The target was a NIL domain-containing protein, with this sequence: MSRMRVKITFPKEKVTEPLIYMVGQNFQVVTNIRRANIDEYAGWVILEIDGQPTEIERAIDWLQKKGVRVDPVEGTVVEG

The starting binder was this nanobody, numbered sequentially along its chain: QVQLQESGGGLVQPGGSLRLSCAASGFFDGDYYMYWVRQAPEKGLEWVSTIFQYLGLAYYKDSVKGRFTVSRDNAKNTLYLQMNSLKPEDAAQYYCARGLGMGFYYEYRGQGTQVTVSS

A model of the two together, with the target as the first chain:
Amino acid sequence: MSRMRVKITFPKEKVTEPLIYMVGQNFQVVTNIRRANIDEYAGWVILEIDGQPTEIERAIDWLQKKGVRVDPVEGTVVEG
Amino acid sequence: QVQLQESGGGLVQPGGSLRLSCAASGFFDGDYYMYWVRQAPEKGLEWVSTIFQYLGLAYYKDSVKGRFTVSRDNAKNTLYLQMNSLKPEDAAQYYCARGLGMGFYYEYRGQGTQVTVSS
Repeated sequence: MSRMRVKITFPKEKVTEPLIYMVGQNFQVVTNIRRANIDEYAGWVILEIDGQPTEIERAIDWLQKKGVRVDPVEGTVVEG
Repeated sequence: QVQLQESGGGLVQPGGSLRLSCAASGFFDGDYYMYWVRQAPEKGLEWVSTIFQYLGLAYYKDSVKGRFTVSRDNAKNTLYLQMNSLKPEDAAQYYCARGLGMGFYYEYRGQGTQVTVSS
């Protein structure tokens, strides 16, 4: 089980689609919104995606194919 | 047991290129990320790049986007980092790592390979 934090950037044509909801419905992941700045014209979301790495990759690939930009949020490297 | 061995580091001039390799051996179990991380003098470990194992999606630290490319050769069980347009701030010990989760947490890493950029 892993967690990845990403910044999702929505262009105008995509802000009205429930993409975050659909990710939770279509993939074995849990999403948590940590920060958001979004309206009916554009926006971005900082989203945490919890799941197996392969499911997270499938979810991210699906989002990118829907036309949103997905960038990882940089974090501190730690040894576990 | 997983073992990772980095190679390909060296001394280059600014604007130069290097290709790092990470040879992986041992038993790989489960679903994980592969990372390139680096450590410069007087700094902690810094994330450089991540590559996923299934589709091969790749992500980069903003300061290296467009200059570095991560890739893998599954037949050789080897991860690569192509570094172009190298800058003095890229000088560091580079490690490949395997791990899970947020913060680029890792379970295994190699010994590293040194990249030095000098004019």

All structures and effects on binding here were computed predictions, and none was measured.

## Step 1: G103T

We began in the binder's CDR3 with G103T, which was predicted to be neutral. The glycine had only grazed target T76 and V77, and the threonine instead grazed target R3 and M4. Elsewhere, binder F104 reached target V73, and binder R109 formed a salt bridge with target E79. Those extra contacts brought no clear advantage, so the starting sequence remained our working design.

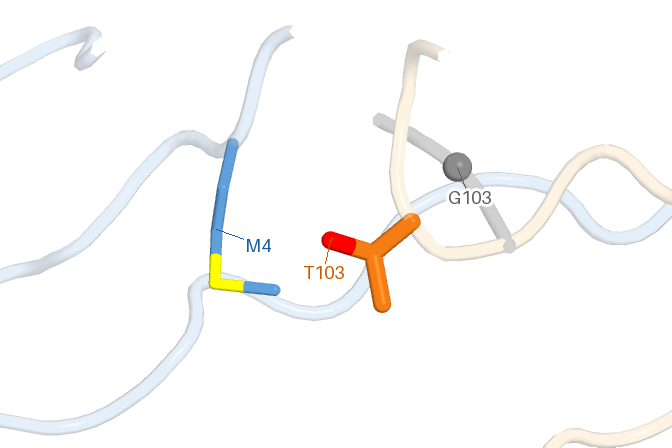
G103T beside target M4, with the old binder laid onto the new pose; the old side chain is gray, the new one orange and the target blue. Dashes in these pictures mark polar contacts in a single prediction; some don't hold up in repeat predictions, and the text doesn't count them.

## Step 2: Y54H and M102L

Next came Y54H in CDR2 with M102L in CDR3, a pair predicted to be deleterious. Binder Y54 had rested against T54 and R58 on the target's helix, while binder M102 had shared a backbone hydrogen bond with target R3. The variant could not be placed reliably. Histidine may have covered the helix less well than tyrosine, but either edit could have been responsible, and neither was kept.

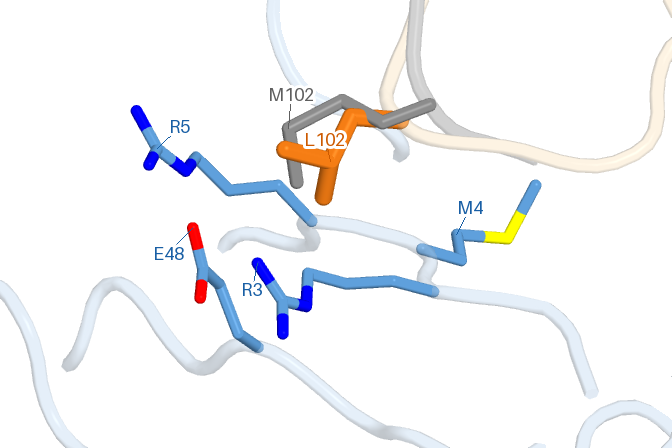
M102L with target R3, M4, R5 and E48.

## Step 3: F104Y

Adding a hydroxyl in CDR3, through F104Y, was predicted to be neutral. The phenylalanine had leaned on G75 and V77 in the target's C-terminal tail. Tyrosine made only glancing contacts along that tail, between V73 and V78. A more polar ring thus seemed tolerable in this background, but it offered no gain, and phenylalanine stayed.

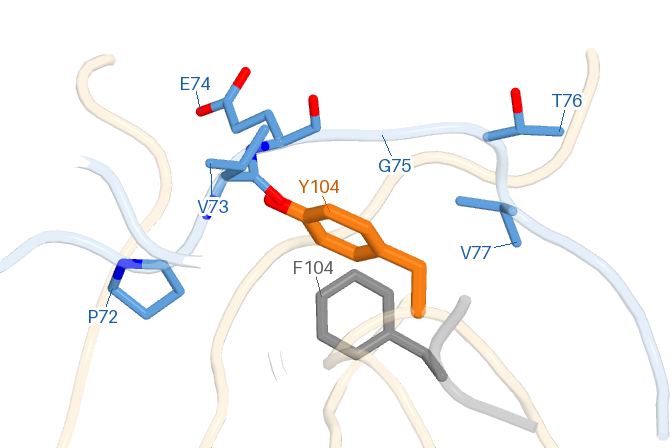
F104Y alongside target residues P72 through V77.

## Step 4: Y59N and L100W

The prediction for Y59N in CDR2 with L100W in CDR3 was strongly deleterious. Binder Y59 had hydrogen-bonded to target Q64 and lain against target P72, whereas binder L100 had just brushed target S2 and P53. No trustworthy complex emerged afterward. Asparagine may have been too short to replace the ring, or tryptophan too bulky for its site. Both edits were dropped.

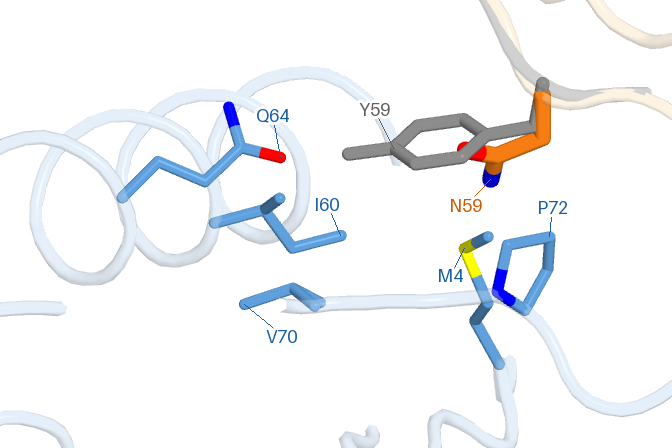
Y59N with target M4, I60, Q64, V70 and P72, the variant superimposed on the earlier design's pose.

## Step 5: Y32F and Y33N

In CDR1, Y32F and Y33N together were predicted to be strongly deleterious. Binder Y32 had scarcely met target P53, but binder Y33 had pressed against that proline and hydrogen-bonded to target S2. The variant's placement was uncertain, and it was discarded. Position 33 was the likelier cause, since a small polar amide would be a poor partner for proline's hydrocarbon ring.

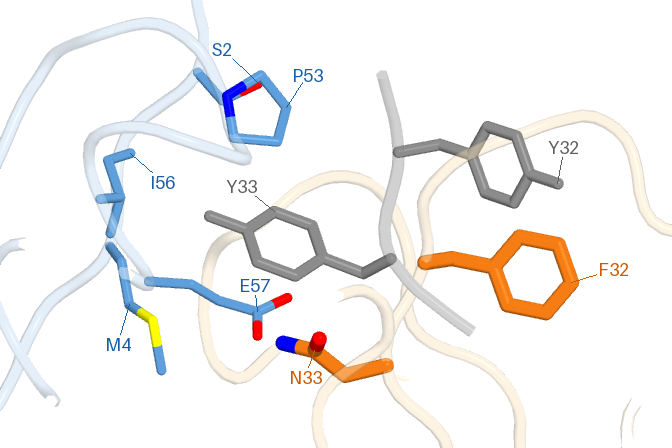
Y33N and Y32F with target S2, M4, P53, I56 and E57.

## Step 6: L57K

A single CDR2 edit, L57K, was predicted to be strongly deleterious. The leucine had nestled against E57, I60 and D61 on the target's helix, with its backbone hydrogen-bonded to that glutamate. You might expect lysine to suit two acidic neighbours, yet no dependable binding arrangement was found. The site probably needed nonpolar cover over target I60 more than an opposite charge, and we stayed with leucine.

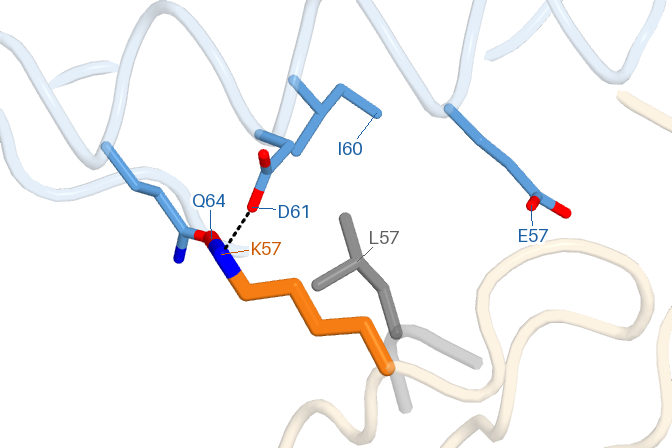
L57K with target E57, I60, D61 and Q64.

## Step 7: D31S and F52G

Combining D31S in CDR1 with F52G in CDR2 was predicted to be deleterious. Binder D31 had hydrogen-bonded to both the side chain and backbone of target T54, near the start of the helix. Binder F52 had covered target M4, I56 and E57. The new contacts could not be read with confidence. Removing a whole ring from a largely hydrophobic patch was a plausible cost, though serine may have contributed. Neither edit went forward.

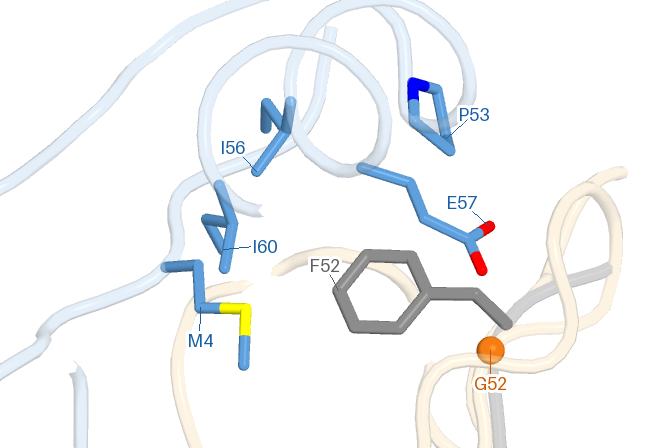
F52G with target M4, P53, I56, E57 and I60.

## Step 8: Y33I

On its own, Y33I in CDR1 was predicted to be beneficial. Isoleucine gave up the tyrosine's hydrogen bond to target S2 but still sat against target P53. That bond was apparently dispensable, and a compact hydrophobic side chain may simply have fitted the proline better. Y33I entered the working design.

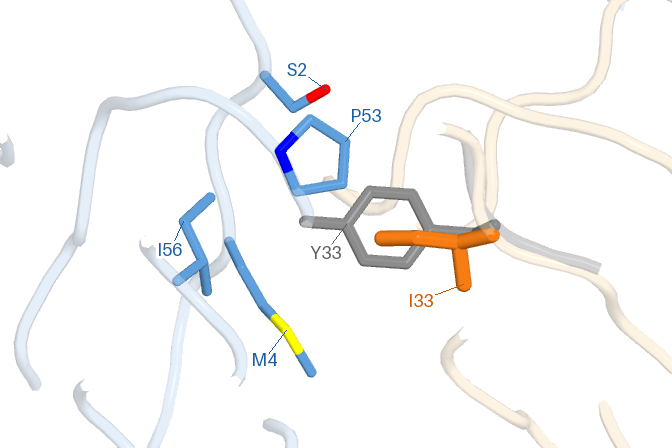
Y33I with target S2, M4, P53 and I56.

## Step 9: I33M and F52K

From there, I33M with F52K was predicted to be strongly deleterious. Binder I33 had been touching target P53, and binder F52 now reached target I60 as well as M4, I56 and E57. The variant had no convincing placement and was set aside. Burying a lysine charge among those nonpolar residues seemed the larger problem, although methionine's share could not be separated.

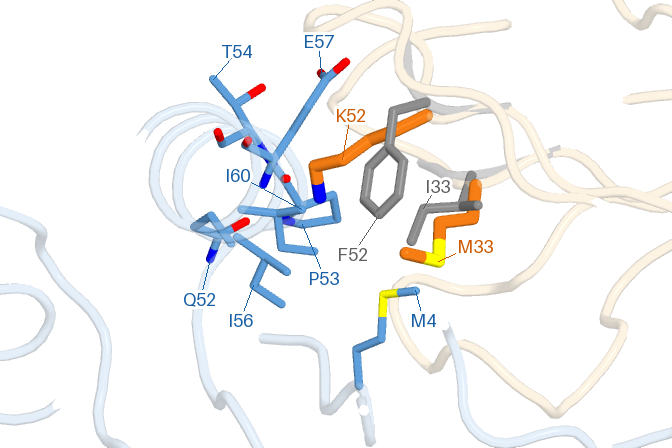
F52K and I33M with target M4, P53, I56, E57 and I60, the variant overlaid on the earlier design's pose.

## Step 10: L57I and Y106V

Two branched residues came in together, L57I in CDR2 and Y106V in CDR3, and were predicted to be beneficial. Isoleucine preserved leucine's contacts with target E57, I60 and D61. Valine, like the tyrosine before it, lay against target V77 and E79 and paired its backbone with target V78 and G80, so those contacts needed no aromatic ring.

The differences appeared elsewhere. Binder L45 and R109 both settled against target E79, while binder Y59 gained contact with target M4 and lost its hydrogen bond to target Q64. The binder may have seated itself a little differently, but we cannot credit either edit alone. Both joined the working design.

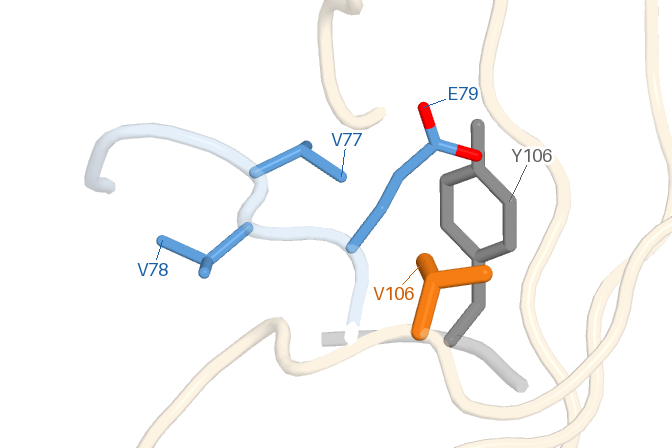
Y106V with target V77, V78 and E79.

## Step 11: D31G and Y54R

D31G in CDR1 with Y54R in CDR2 was predicted to be strongly deleterious. Glycine lost the aspartate's hydrogen bonds to target T54 and only skimmed target P53. Arginine retained the backbone hydrogen bond to target E57 but lost the tyrosine's packing against target T54 and R58, perhaps partly through repulsion from the latter. Each edit removed contacts from the same end of the helix, and neither was retained.

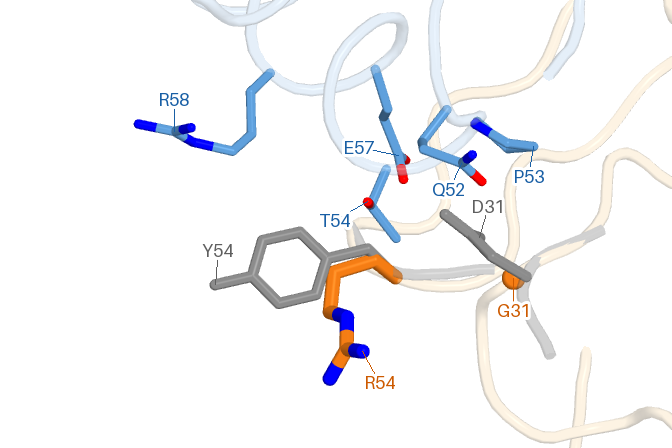
Y54R and D31G with target Q52, P53, T54, E57 and R58.

## Step 12: Y32F

Tested alone, Y32F was predicted to be neutral. Either ring made only marginal contact with target P53, and the loss of binder M102's backbone hydrogen bond to target R3 carried no evident cost. This supported the suspicion that Y33N had done the damage in step 5. The working design kept its tyrosine.

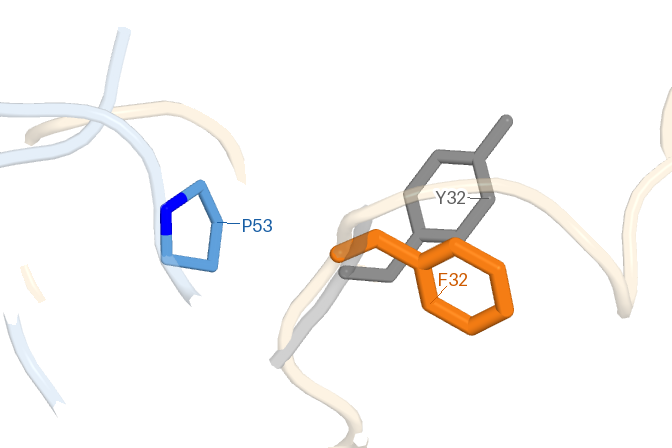
Y32F beside target P53.

## Step 13: I33Y and F52Y

Placing tyrosines at two sites, I33Y and F52Y, was predicted to be strongly deleterious. Binder I33 had covered target P53 and binder F52 the patch around target M4, I56 and I60, but the variant could not be positioned with any assurance. One edit reversed an earlier gain. The other may have pushed a hydroxyl into a snug, nonpolar site. Both were left behind.

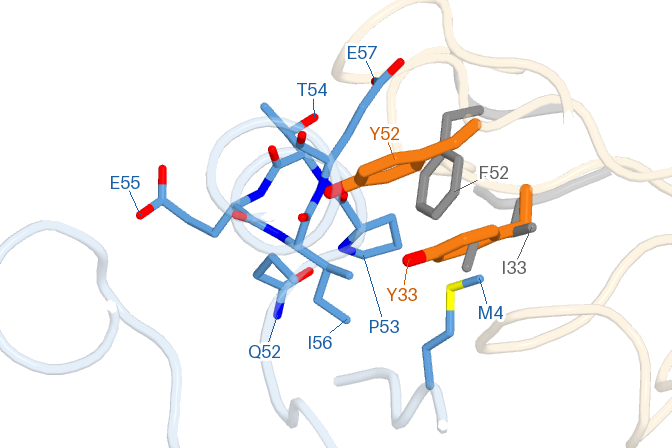
F52Y and I33Y with target M4 and Q52 through E57, the variant laid onto the earlier design's pose.

## Step 14: L55S and F104Y

For L55S in CDR2 with F104Y in CDR3, the predicted effect was strongly deleterious. Binder L55 had lain across target E57 and D61, and serine would offer far less surface there. However, binder F104 by now fitted against target V73, E74, G75 and V77, so its earlier tolerance of tyrosine might no longer have held. Without a reliable complex the cause stayed open, and the pair was dropped.

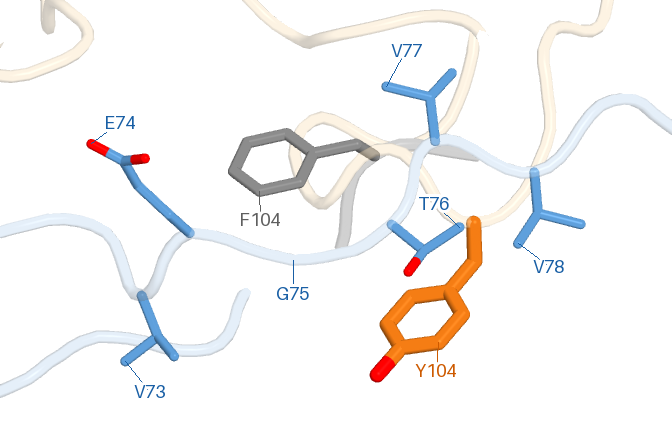
F104Y with target V73 through V78, the variant superimposed on the earlier design's pose.

## Step 15: D31N and G103S

D31N in CDR1 and G103S in CDR3 were together predicted to be beneficial. Asparagine kept the hydrogen bonds to target T54 and added one to target Q52, in keeping with an amide's ability to donate as well as accept. Where glycine had hardly touched target R3, serine paired backbones with it and also hydrogen-bonded to the main chain at target R3 and R5. Nearby, a backbone bond to target R3 passed from binder M102 to G101.

Serine's small hydroxyl appeared to help fasten CDR3 to the target's first strand. Threonine had made no such bonds in step 1, perhaps because of its extra methyl or the different background. Either edit could have supplied the gain, and both were carried forward.

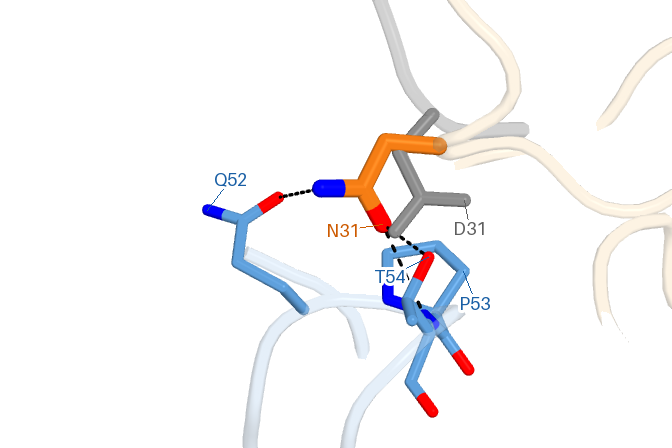
D31N with target Q52, P53 and T54.

## Step 16: N31D and I33W

Within CDR1, N31D with I33W was predicted to be deleterious. Aspartate held on to target T54 but let go of target Q52. Tryptophan reached beyond target P53 to S2 and I56, yet touching more residues did not make a better design. The lost amide, the added bulk or both could explain this, and the working design stood.

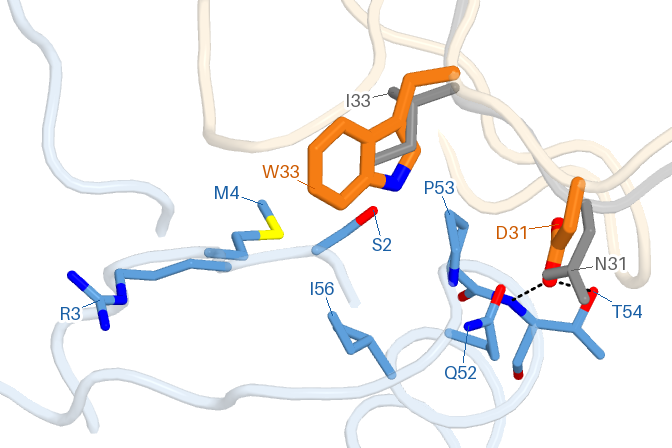
N31D and I33W with target S2, R3, M4, Q52, P53, T54 and I56.

## Step 17: Y32F and I33N

Pairing Y32F with I33N was predicted to be strongly deleterious. Binder position 32 stayed peripheral, while asparagine at 33 all but lost contact with target P53. Farther away, binder Y59 gained target I60, but binder L45, S103 and F104 lost interactions with target E79, R5 and V73, respectively. Because Y32F alone had been neutral, the loss of hydrophobic packing at 33 was the probable cause. Neither edit was kept.

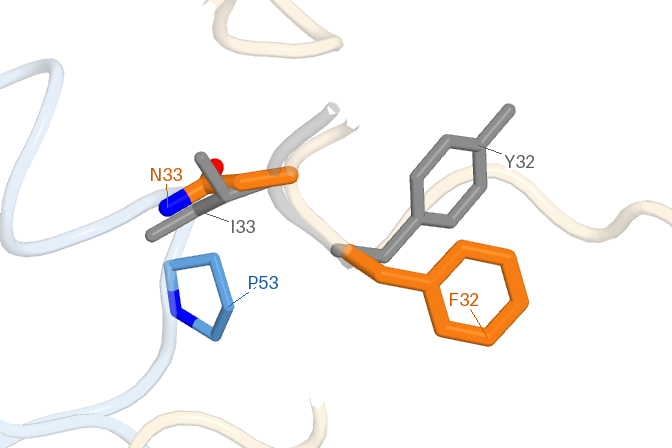
I33N and Y32F beside target P53.

## Step 18: L55G and F104Y

L55G with F104Y was predicted to be strongly deleterious. Glycine removed the side chain that had covered target E57 and D61, and may also have loosened the CDR2 turn whose backbone gripped that glutamate. The modelled complex was too uncertain to check this, and tyrosine could have disturbed the fit against the target's tail. The working design was unchanged.

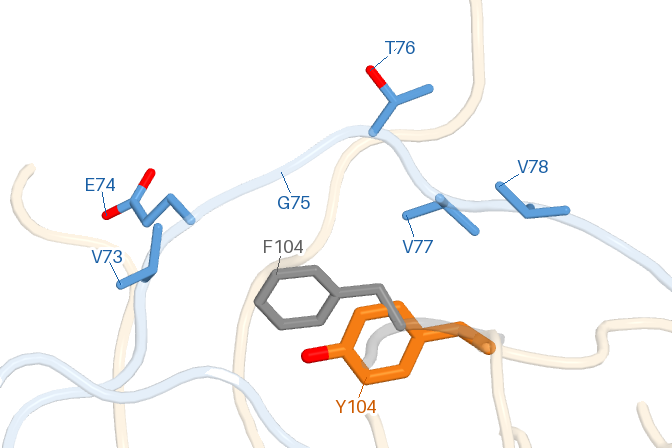
F104Y near target V73 through V78, the variant overlaid on the earlier design's pose.

## Step 19: L55Q and Y105R

L55Q in CDR2 with Y105R in CDR3 was predicted to be strongly deleterious. Glutamine preserved leucine's contacts with target E57 and D61. Arginine stayed against target G80 and hydrogen-bonded to its backbone, but lost the tyrosine's contact with target V78, while binder Y59 picked up target I60. These modest changes did not readily explain so large an effect, though both edits made packing surfaces more polar. Both were discarded.

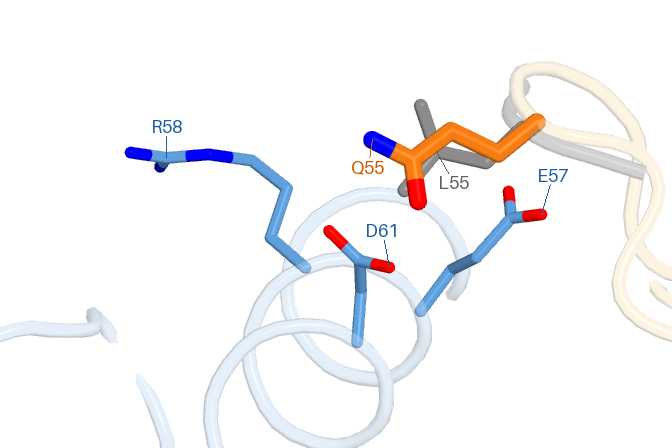
L55Q with target E57, R58 and D61.

## The resulting design

The best design overall carried D31N, Y33I, L57I, G103S and Y106V. It was predicted to be far better than the start, with moderate confidence in its modelled interface.

Its sequence was: QVQLQESGGGLVQPGGSLRLSCAASGFFDGNYIMYWVRQAPEKGLEWVSTIFQYLGIAYYKDSVKGRFTVSRDNAKNTLYLQMNSLKPEDAAQYYCARGLGMSFYVEYRGQGTQVTVSS

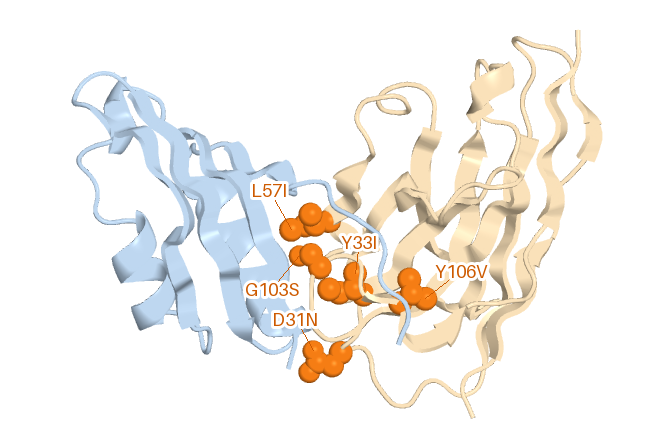
The whole final complex, with the target pale blue, the binder pale orange and the side chains that differ from the start as orange spheres.

So what did this target want? Along its helix, the predictions favored closely fitted hydrophobic side chains: binder I33 on target P53, binder F52 over target M4, I56 and I60, and binder L55 and I57 across target E57 and D61. Binder Y54 covered target T54 and R58, the CDR2 backbone held target E57, and an amide at binder position 31 bonded to target Q52 and T54.

Along the target's first strand and tail, the favored design relied on backbone pairing by CDR3. A small polar serine at binder position 103 met the strand, while rings at 104 and 105 and a valine at 106 lined the tail. The binder's framework helped, with V37 and L45 against target V77, and K61 and R109 in salt bridges with target E74 and E79.

The predictions argued against lysine at binder position 57 and, very probably, asparagine at 33. With less certainty, because those edits came in pairs, they also disfavored glycine at 31 and making positions 52, 54, 55, 59 or 105 smaller or more polar. Even beside the helix's acidic residues, they favored keeping the nonpolar packing and letting the backbone supply the hydrogen bonds.